Target, a putative polyhydroxyalkanoic acid system protein from Chromatiaceae (possibly one domain of it): MSRIHFTRRHRLGVDEARVRISEVAQRLEREFHVACRWQGNRLSFKRSGVSGRIDVGEDAVTLDVHLGLFLLPMRQTIANRIDDKLTHVLS

Starting design, a 93-residue minibinder: MSEEELRKELKEVLKELDELRKKVDPGYIEFGIEIYIIFIEEAMEKGFKPLKMALPEGELNKIKDPELRKEIIEVFKKIKKILEELIAIEESQ

A model of the two together, with the target as the first chain:
Amino acid sequence: MSRIHFTRRHRLGVDEARVRISEVAQRLEREFHVACRWQGNRLSFKRSGVSGRIDVGEDAVTLDVHLGLFLLPMRQTIANRIDDKLTHVLS
Amino acid sequence: MSEEELRKELKEVLKELDELRKKVDPGYIEFGIEIYIIFIEEAMEKGFKPLKMALPEGELNKIKDPELRKEIIEVFKKIKKILEELIAIEESQ
């Protein structure tokens, strides 16, 4: 259906990148009540109407987000914000 | 309307939308409305040009209570019109 996918390179190493993505996960849980779960270096998250995962690698982070129909008209706006947030977090 | 008046009206309509949202059954529609509000509020601080949105008309039509559905659709239409005017002002500057 509607999908946001991109890869962002980083120079943090997997351990530091995972720490920074964990801070993102904590905000998703607090602000949006999105359930988040780590399995290895993959963060999975979901709530009704949105789901996805972030795979943390040694030199890159890969994101996949699936949007339900209600949020489809905002897909580009959501993608742009995710891109900006990941760039900032992984800089 | 002036940019000041448009911003004031947008704040009022967003409050109205948030109160209507609380009457929607919990689920993806209620959550989706909350996300719209959050992104529009962020645009009031960071600028409206990047905000690209269309109304989720098909999904709004799935709201069960017909009076609530009508109210929410009308509020979304007001918001869309206000946002178009604010974006046009920013593009002319």
């Amino acid at each position: 259906m509607s999908r946001i996918h991109f890869t962002r390179r980083h120079r943090l190493g997997v351990d530091e990148a995972r720490v920074r993505i964990s801070e993102v996960a904590q905000r998703l849980e607090r602000e949006f009540h999105v359930a988040c779960r780590w399995q290895g270096n993959r963060l999975s998250f979901k709530r009704s109407g949105v789901s996805g995962r972030i795979d943390v690698g040694e030199d890159a982070v890969t994101l996949d987000v699936h949007l339900g129909l209600f949020l489809l008209p905002m897909r580009q706006t959501i993608a742009n914000r995710i891109d900006d947030k990941l760039t900032h977090v992984l800089s | 309307m002036s940019e000041e008046e448009l911003r004031k009206e947008l704040k009022e309509v967003l409050k109205e939308l948030d109160e209507l949202r609380k009457k929607v059954d919990p689920g993806y529609i209620e959550f989706g409305i909350e996300i719209y509000i959050i992104f529009i509020e962020e645009a009031m601080e960071k600028g409206f040009k990047p905000l690209k949105m269309a109304l989720p008309e098909g999904e709004l039509n799935k709201i069960k209570d017909p009076e609530l559905r009508k109210e929410i659709i009308e509020v979304f239409k007001k918001i869309k019109k206000i946002l178009e005017e604010l974006i046009a002002i920013e593009e002319s500057q």

The target site combined a hydrophobic, largely helical surface (Phe32, Leu69, Phe70, Leu71, Pro73, Met74, Ile78) with polar Arg47, Ser48, Thr77 and Arg81. The binder approached it with its second helix, the following loop and the start of its third helix. Every structure and binding outcome here was computed, with no experimental measurement behind it.

Mutated residues are always the binder's, and the partners they touched are the target's. The starting design was the first lead.

## Variant 1

Phenylalanine went in place of Tyr36, tyrosine in place of Glu42 and asparagine in place of Leu60. Tyr36 had touched target Phe70, Leu71 and Met74, Glu42 had paired with Arg81, and Leu60 had met Phe70. The set was predicted to be very harmful, leaving no reliable pose. Losing both a salt bridge and a hydrophobic contact may explain that.

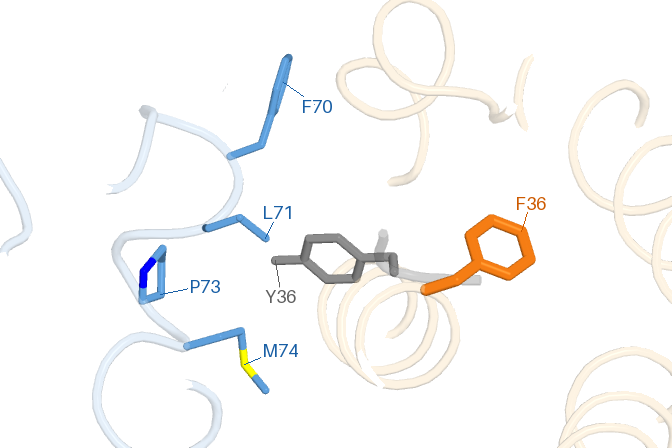
Tyr36 to phenylalanine near target Phe70, Leu71 and Met74, with the old side chain gray, the new one orange and target residues blue. In every panel, a dashed line is a polar contact in that particular model; a bond that most other predictions lack is treated as absent in the text.

## Variant 2

Aspartate replaced Ile35, which lay against target Phe32 and Leu71; glutamine replaced Leu51, which grazed Thr77; and methionine replaced Leu60, beside Phe70. Binding was predicted to weaken sharply, and the complex could not be modelled confidently. Burying a carboxylate among hydrophobic residues was a plausible cost.

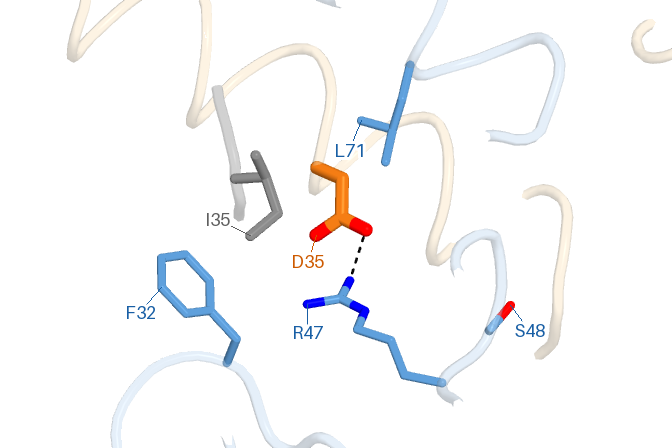
Ile35 to aspartate, beside target Phe32 and Leu71.

## Variant 3

This variant had phenylalanine in place of Ile33, aspartate in place of Ile38, and tyrosines in place of Phe39 and Lys52. The isoleucines had touched target Phe70 and Phe32 respectively, Phe39 had spanned Met74, Thr77, Ile78 and Arg81, and Lys52 had a backbone hydrogen bond with Thr77. Affinity was expected to fall greatly. No dependable pose emerged, perhaps because polar groups entered nonpolar contacts.

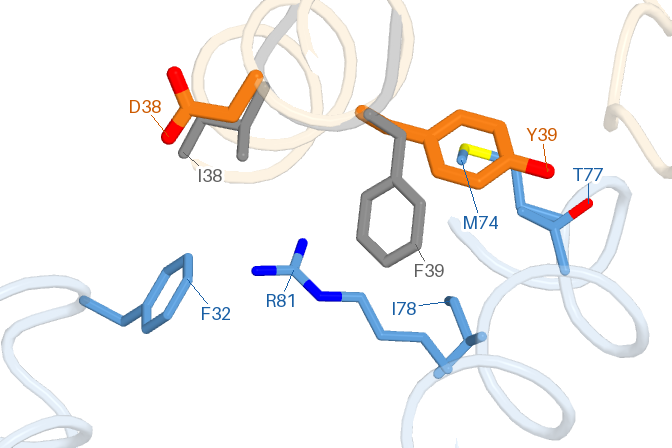
Phe39 to tyrosine and Ile38 to aspartate, overlaid on the earlier pose near target Phe32, Met74 and Ile78.

## Variant 4

Tryptophans replaced Phe39 and Ala54, glutamate replaced Leu55, and methionine replaced Pro56. Phe39 had rested on the target's Met74 to Arg81 stretch, Ala54 and Leu55 had brushed Pro73, and Pro56 had met Phe70. These mutations were predicted to weaken binding severely, with placement uncertain. Crowding at position 39 or a distorted binder loop could have been responsible.

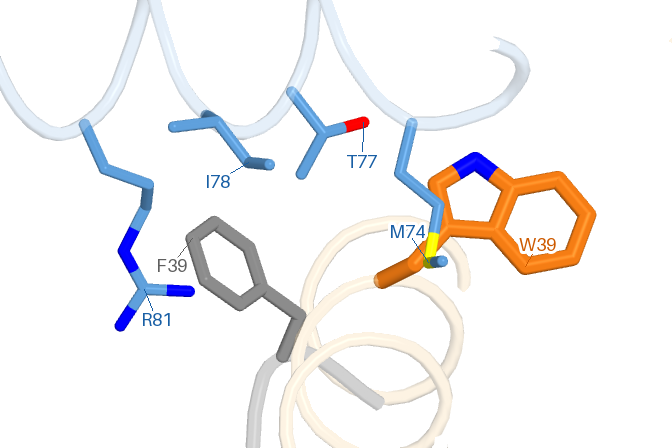
Phe39 to tryptophan, facing target Met74, Thr77, Ile78 and Arg81.

## Variant 5

Methionines went in place of Ala54 and Glu59, and phenylalanine in place of Leu60. Ala54 had skimmed target Pro73, Glu59 had touched Leu69 and Phe70, and Leu60 had touched Phe70. The combination was expected to reduce affinity greatly and gave no trustworthy pose. Shape around Phe70 may have mattered more than added hydrophobicity.

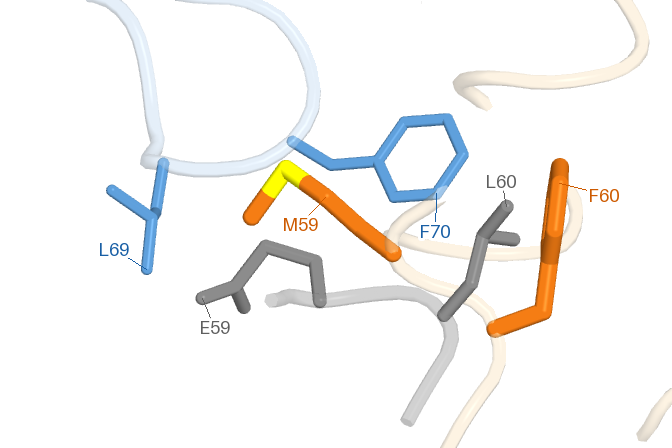
Glu59 to methionine and Leu60 to phenylalanine, near target Leu69 and Phe70.

## Variant 6

Leucines replaced Tyr28 and Ile35, tyrosine replaced Phe39, and lysine replaced Glu42. Tyr28 had contacted target Ser48 and Phe70, Ile35 had met Phe32 and Leu71, and Phe39 and Glu42 had both reached Arg81. The prediction was for much weaker binding, without a settled pose. Lysine probably turned attraction to Arg81 into repulsion, though the other mutations may have contributed.

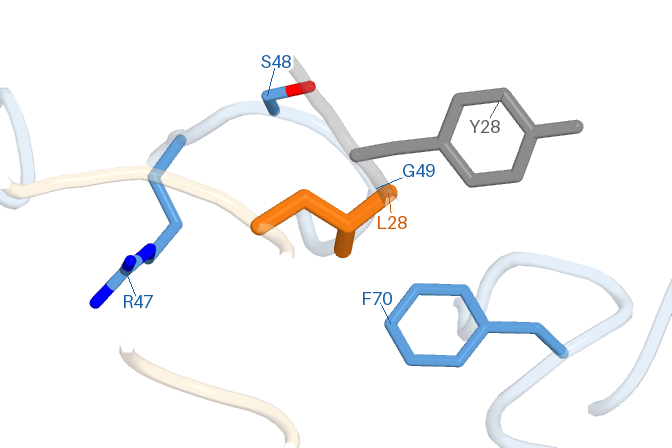
Tyr28 to leucine, near target Ser48 and Phe70.

## Variant 7

Histidine went in place of Tyr28, glutamine in place of Glu30 and aspartate in place of Glu34. Tyr28 had touched target Ser48 and Phe70, Glu30 had formed a salt bridge with Arg47, and Glu34 had grazed that arginine. The set was predicted to be harmless but no advance, so it was not kept. His28 retained the packing and backbone hydrogen bond with Ser48 but lost Phe70, while Gln30 and Asp34 made no lasting contacts. The Arg47 salt bridge therefore seemed dispensable.

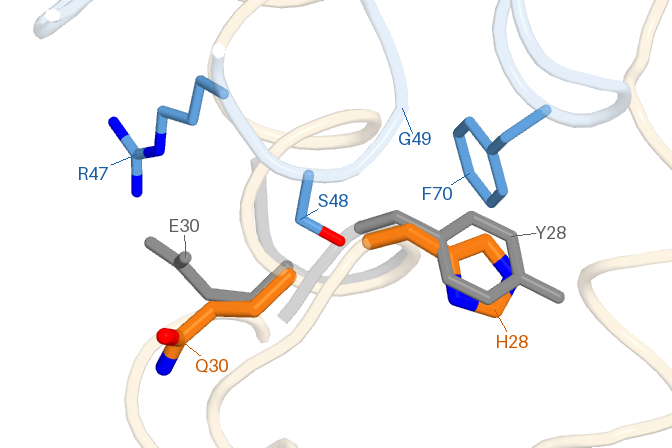
Tyr28 to histidine and Glu30 to glutamine, near target Arg47, Ser48 and Phe70.

## Variant 8

Methionines replaced Phe39 and Leu55, aspartate replaced Glu42, and leucine replaced Ala54. Phe39 had covered target Met74 and Ile78, Glu42 had paired with Arg81, and the loop residues had lightly touched Pro73. A large loss of affinity was expected, and no clear pose was found. Aspartate preserved the charge, so the missing ring or altered loop seemed likelier causes.

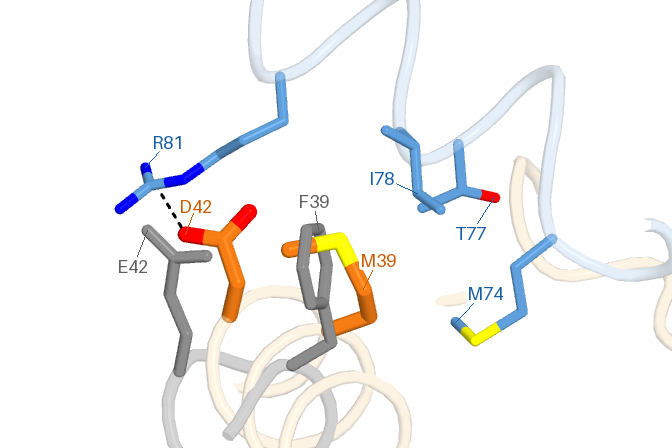
Phe39 to methionine and Glu42 to aspartate, near target Met74, Ile78 and Arg81.

## Variant 9

Valine went in place of Ile33, which touched target Phe70. Methionine replaced Glu34 and alanine replaced Leu51, marginal contacts of Arg47 and Thr77 respectively. Together they were predicted to be very harmful, with no credible pose. Smaller side chains at 33 and 51 may have loosened the packing, but the contacts hardly explained so large an effect.

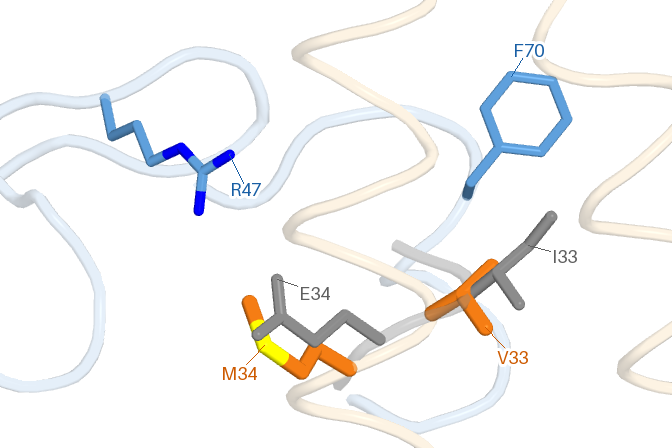
Glu34 to methionine and Ile33 to valine, near target Arg47 and Phe70.

## Variant 10

Leucines replaced Tyr28 and Phe39, and methionines replaced Gly32 and Glu34. Tyr28 had met target Ser48 and Phe70, Phe39 had covered Met74 and Ile78, Gly32 had lain just beside Phe70 and Leu71, and Glu34 had skimmed Arg47. Predicted binding weakened drastically, and the pose became unreliable. Two aromatic rings were gone, and there may have been little room at the glycine.

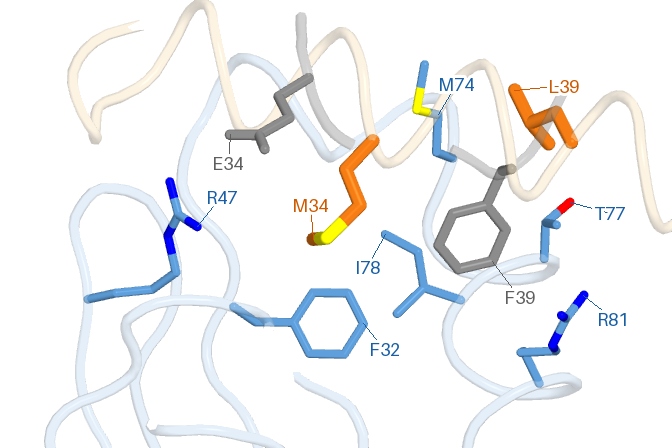
Phe39 to leucine and Glu34 to methionine, with target Phe32, Arg47, Met74 and Ile78.

## Variant 11

Tyrosine went in place of Phe31, methionine in place of Glu34 and threonine in place of Lys52. Phe31 had touched target Phe32, Arg47 and Val50, Glu34 had grazed Arg47, and Lys52 had a backbone hydrogen bond with Thr77. The set was expected to enhance affinity and became the current lead.

Tyr31 gave up Val50 but still touched Phe32 and Arg47, and added a hydrogen bond to Phe32's backbone. Met34 settled against target His33, Thr52 kept the Thr77 bond, and binder Phe39 now reached Phe32 too. Adding a hydroxyl while keeping the ring plausibly helped, although no mutation was isolated. Met34 had also been in variants 9 and 10, so it was probably not their main problem.

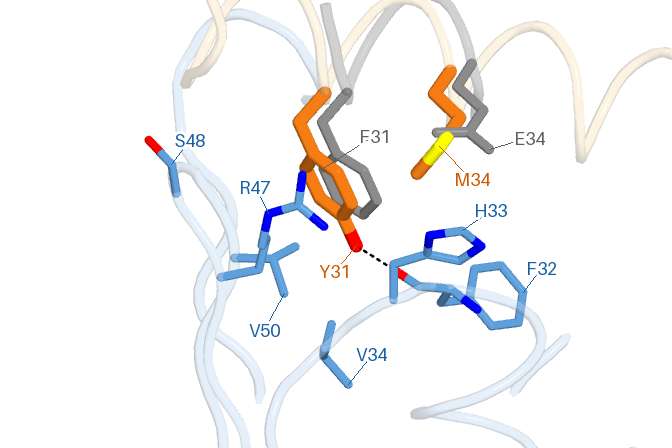
Phe31 to tyrosine and Glu34 to methionine, near target Phe32, His33 and Arg47.

## Variant 12

In the new lead, tyrosine replaced Ile33 and histidines replaced Met34 and Phe39. Ile33 had touched target Phe70, Met34 had touched His33, and Phe39 had extended from Phe32 to Arg81. Binding was predicted to weaken greatly, with no firm pose. A smaller, polar ring probably suited the hydrophobic surface under position 39 poorly.

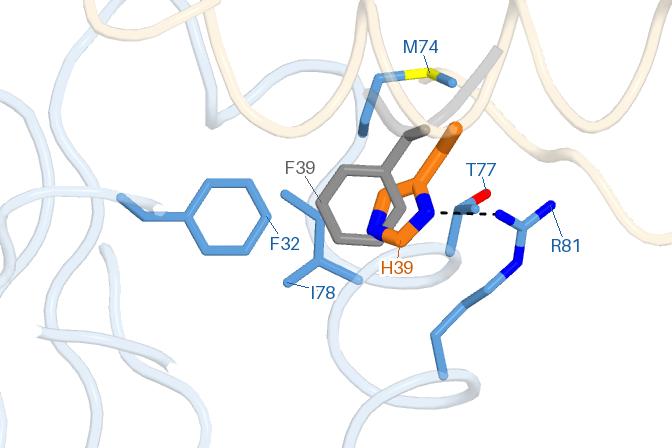
Phe39 to histidine, facing target Phe32, Met74, Ile78 and Arg81.

## Variant 13

Alanine went in place of Glu30, by now barely reaching target Arg47. Isoleucines replaced Tyr31, hydrogen-bonded to Phe32, and Pro56, which touched Phe70. This was predicted to be very harmful, and the binder could not be placed reliably. Isoleucine offered neither tyrosine's ring and hydroxyl nor proline's backbone constraint, and either loss may have counted.

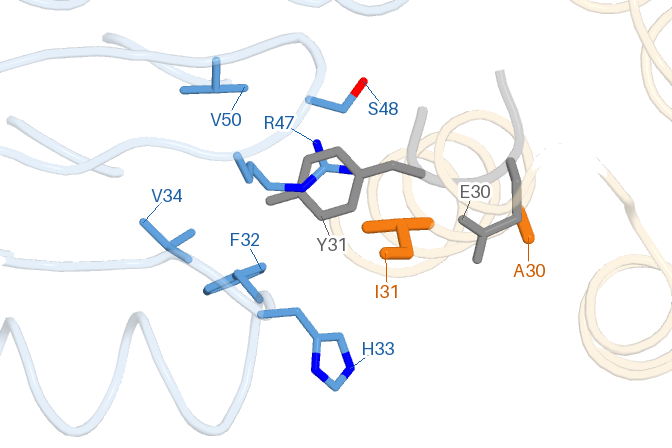
Tyr31 to isoleucine and Glu30 to alanine, near target Phe32 and Arg47.

## Variant 14

Tryptophan replaced Ile35, beside target Phe32 and Leu71; arginine replaced Glu42, the partner of Arg81; and threonine replaced Pro56, next to Phe70. The mutations were expected to reduce affinity steeply and left the pose unresolved. Excess bulk at 35 and like charges facing each other at 42 were plausible causes.

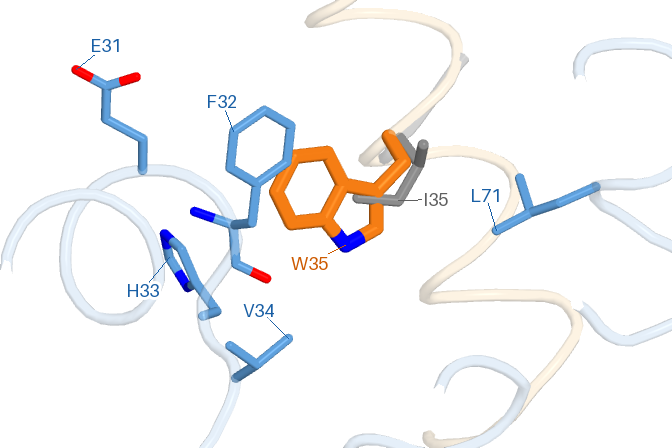
Ile35 to tryptophan, overlaid on the earlier pose beside target Phe32 and Leu71.

## Variant 15

Tyrosine went in place of Ile29, aspartate in place of Glu30, and phenylalanines in place of Ile35 and Glu42. Ile29 had met target Phe70, Glu30 had brushed Arg47, Ile35 had touched Phe32 and Leu71, and Glu42 had paired with Arg81. Much weaker binding was predicted, with no convincing pose. Position 35 may again have been overfilled, and the salt bridge was no longer possible.

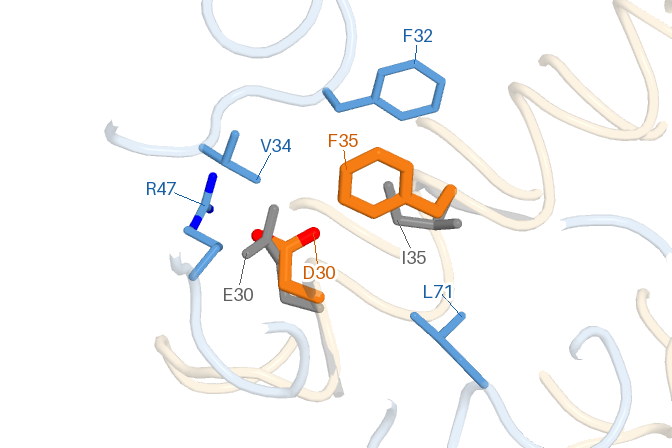
Ile35 to phenylalanine and Glu30 to aspartate, overlaid on the earlier pose near target Phe32, Arg47 and Leu71.

## Variant 16

Tyrosine replaced Ile29, tryptophan replaced Tyr36, aspartate replaced Glu42, and methionine replaced Leu51. Ile29 had touched target Phe70, Tyr36 had covered Phe70, Leu71 and Met74, Glu42 had paired with Arg81, and Leu51 had come to rest on Met74 and Thr77. The set was predicted to strengthen binding and became the current lead.

Trp36 hydrogen-bonded to Phe70's backbone and packed against Phe70, Pro73 and Met74, giving up Leu71. Tyr29 stayed on Phe70, Asp42 kept the salt bridge, and Met51 held only Met74. Binder Thr52 lost its bond to Thr77. The indole, a broad ring with a hydrogen-bond donor, was a plausible contributor, but all four mutations came together.

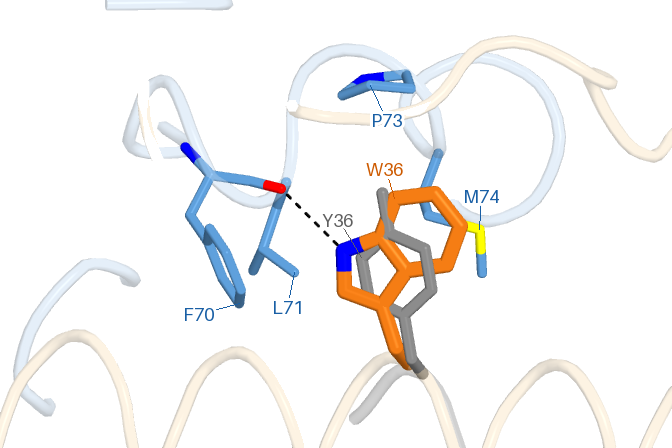
Tyr36 to tryptophan, near target Phe70, Leu71, Pro73 and Met74.

## What the target wants

The best design, carrying the mutations of variants 11 and 16, had a confidently modelled interface and was predicted to bind far better than the start: MSEEELRKELKEVLKELDELRKKVDPGYYEYGIMIWIIFIEDAMEKGFKPMTMALPEGELNKIKDPELRKEIIEVFKKIKKILEELIAIEESQ

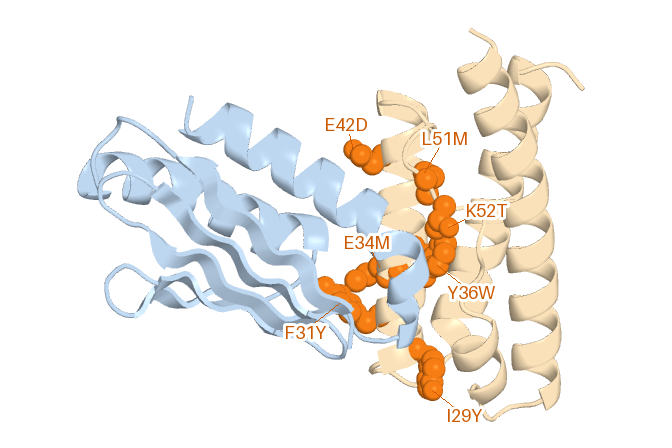
The final complex, with the target pale blue, the binder pale orange and side chains that differ from the start as orange spheres.

The predictions favored surrounding target Phe70 with binder Tyr28, Tyr29, Ile33, Trp36, Pro56, Glu59 and Leu60. They also favored aromatic side chains able to hydrogen-bond to the target's backbone: Tyr31 to Phe32, Trp36 to Phe70 and, in the final model, Tyr28 to Leu69 and Phe70. Binder Phe39 over target Phe32, Met74 and Ile78, isoleucines at 35 and 38, and methionines at 34 and 51 completed the hydrophobic face. An acid at 42 suited target Arg81, whereas pairing with Arg47 appeared optional.

Every variant that altered binder Ile33, Ile35, Phe39, Pro56 or Leu60 was predicted to bind far worse, although none changed them alone. The predictions thus favored keeping those residues and avoiding charge in the hydrophobic face, large rings at 35, and basic or aromatic side chains at 42.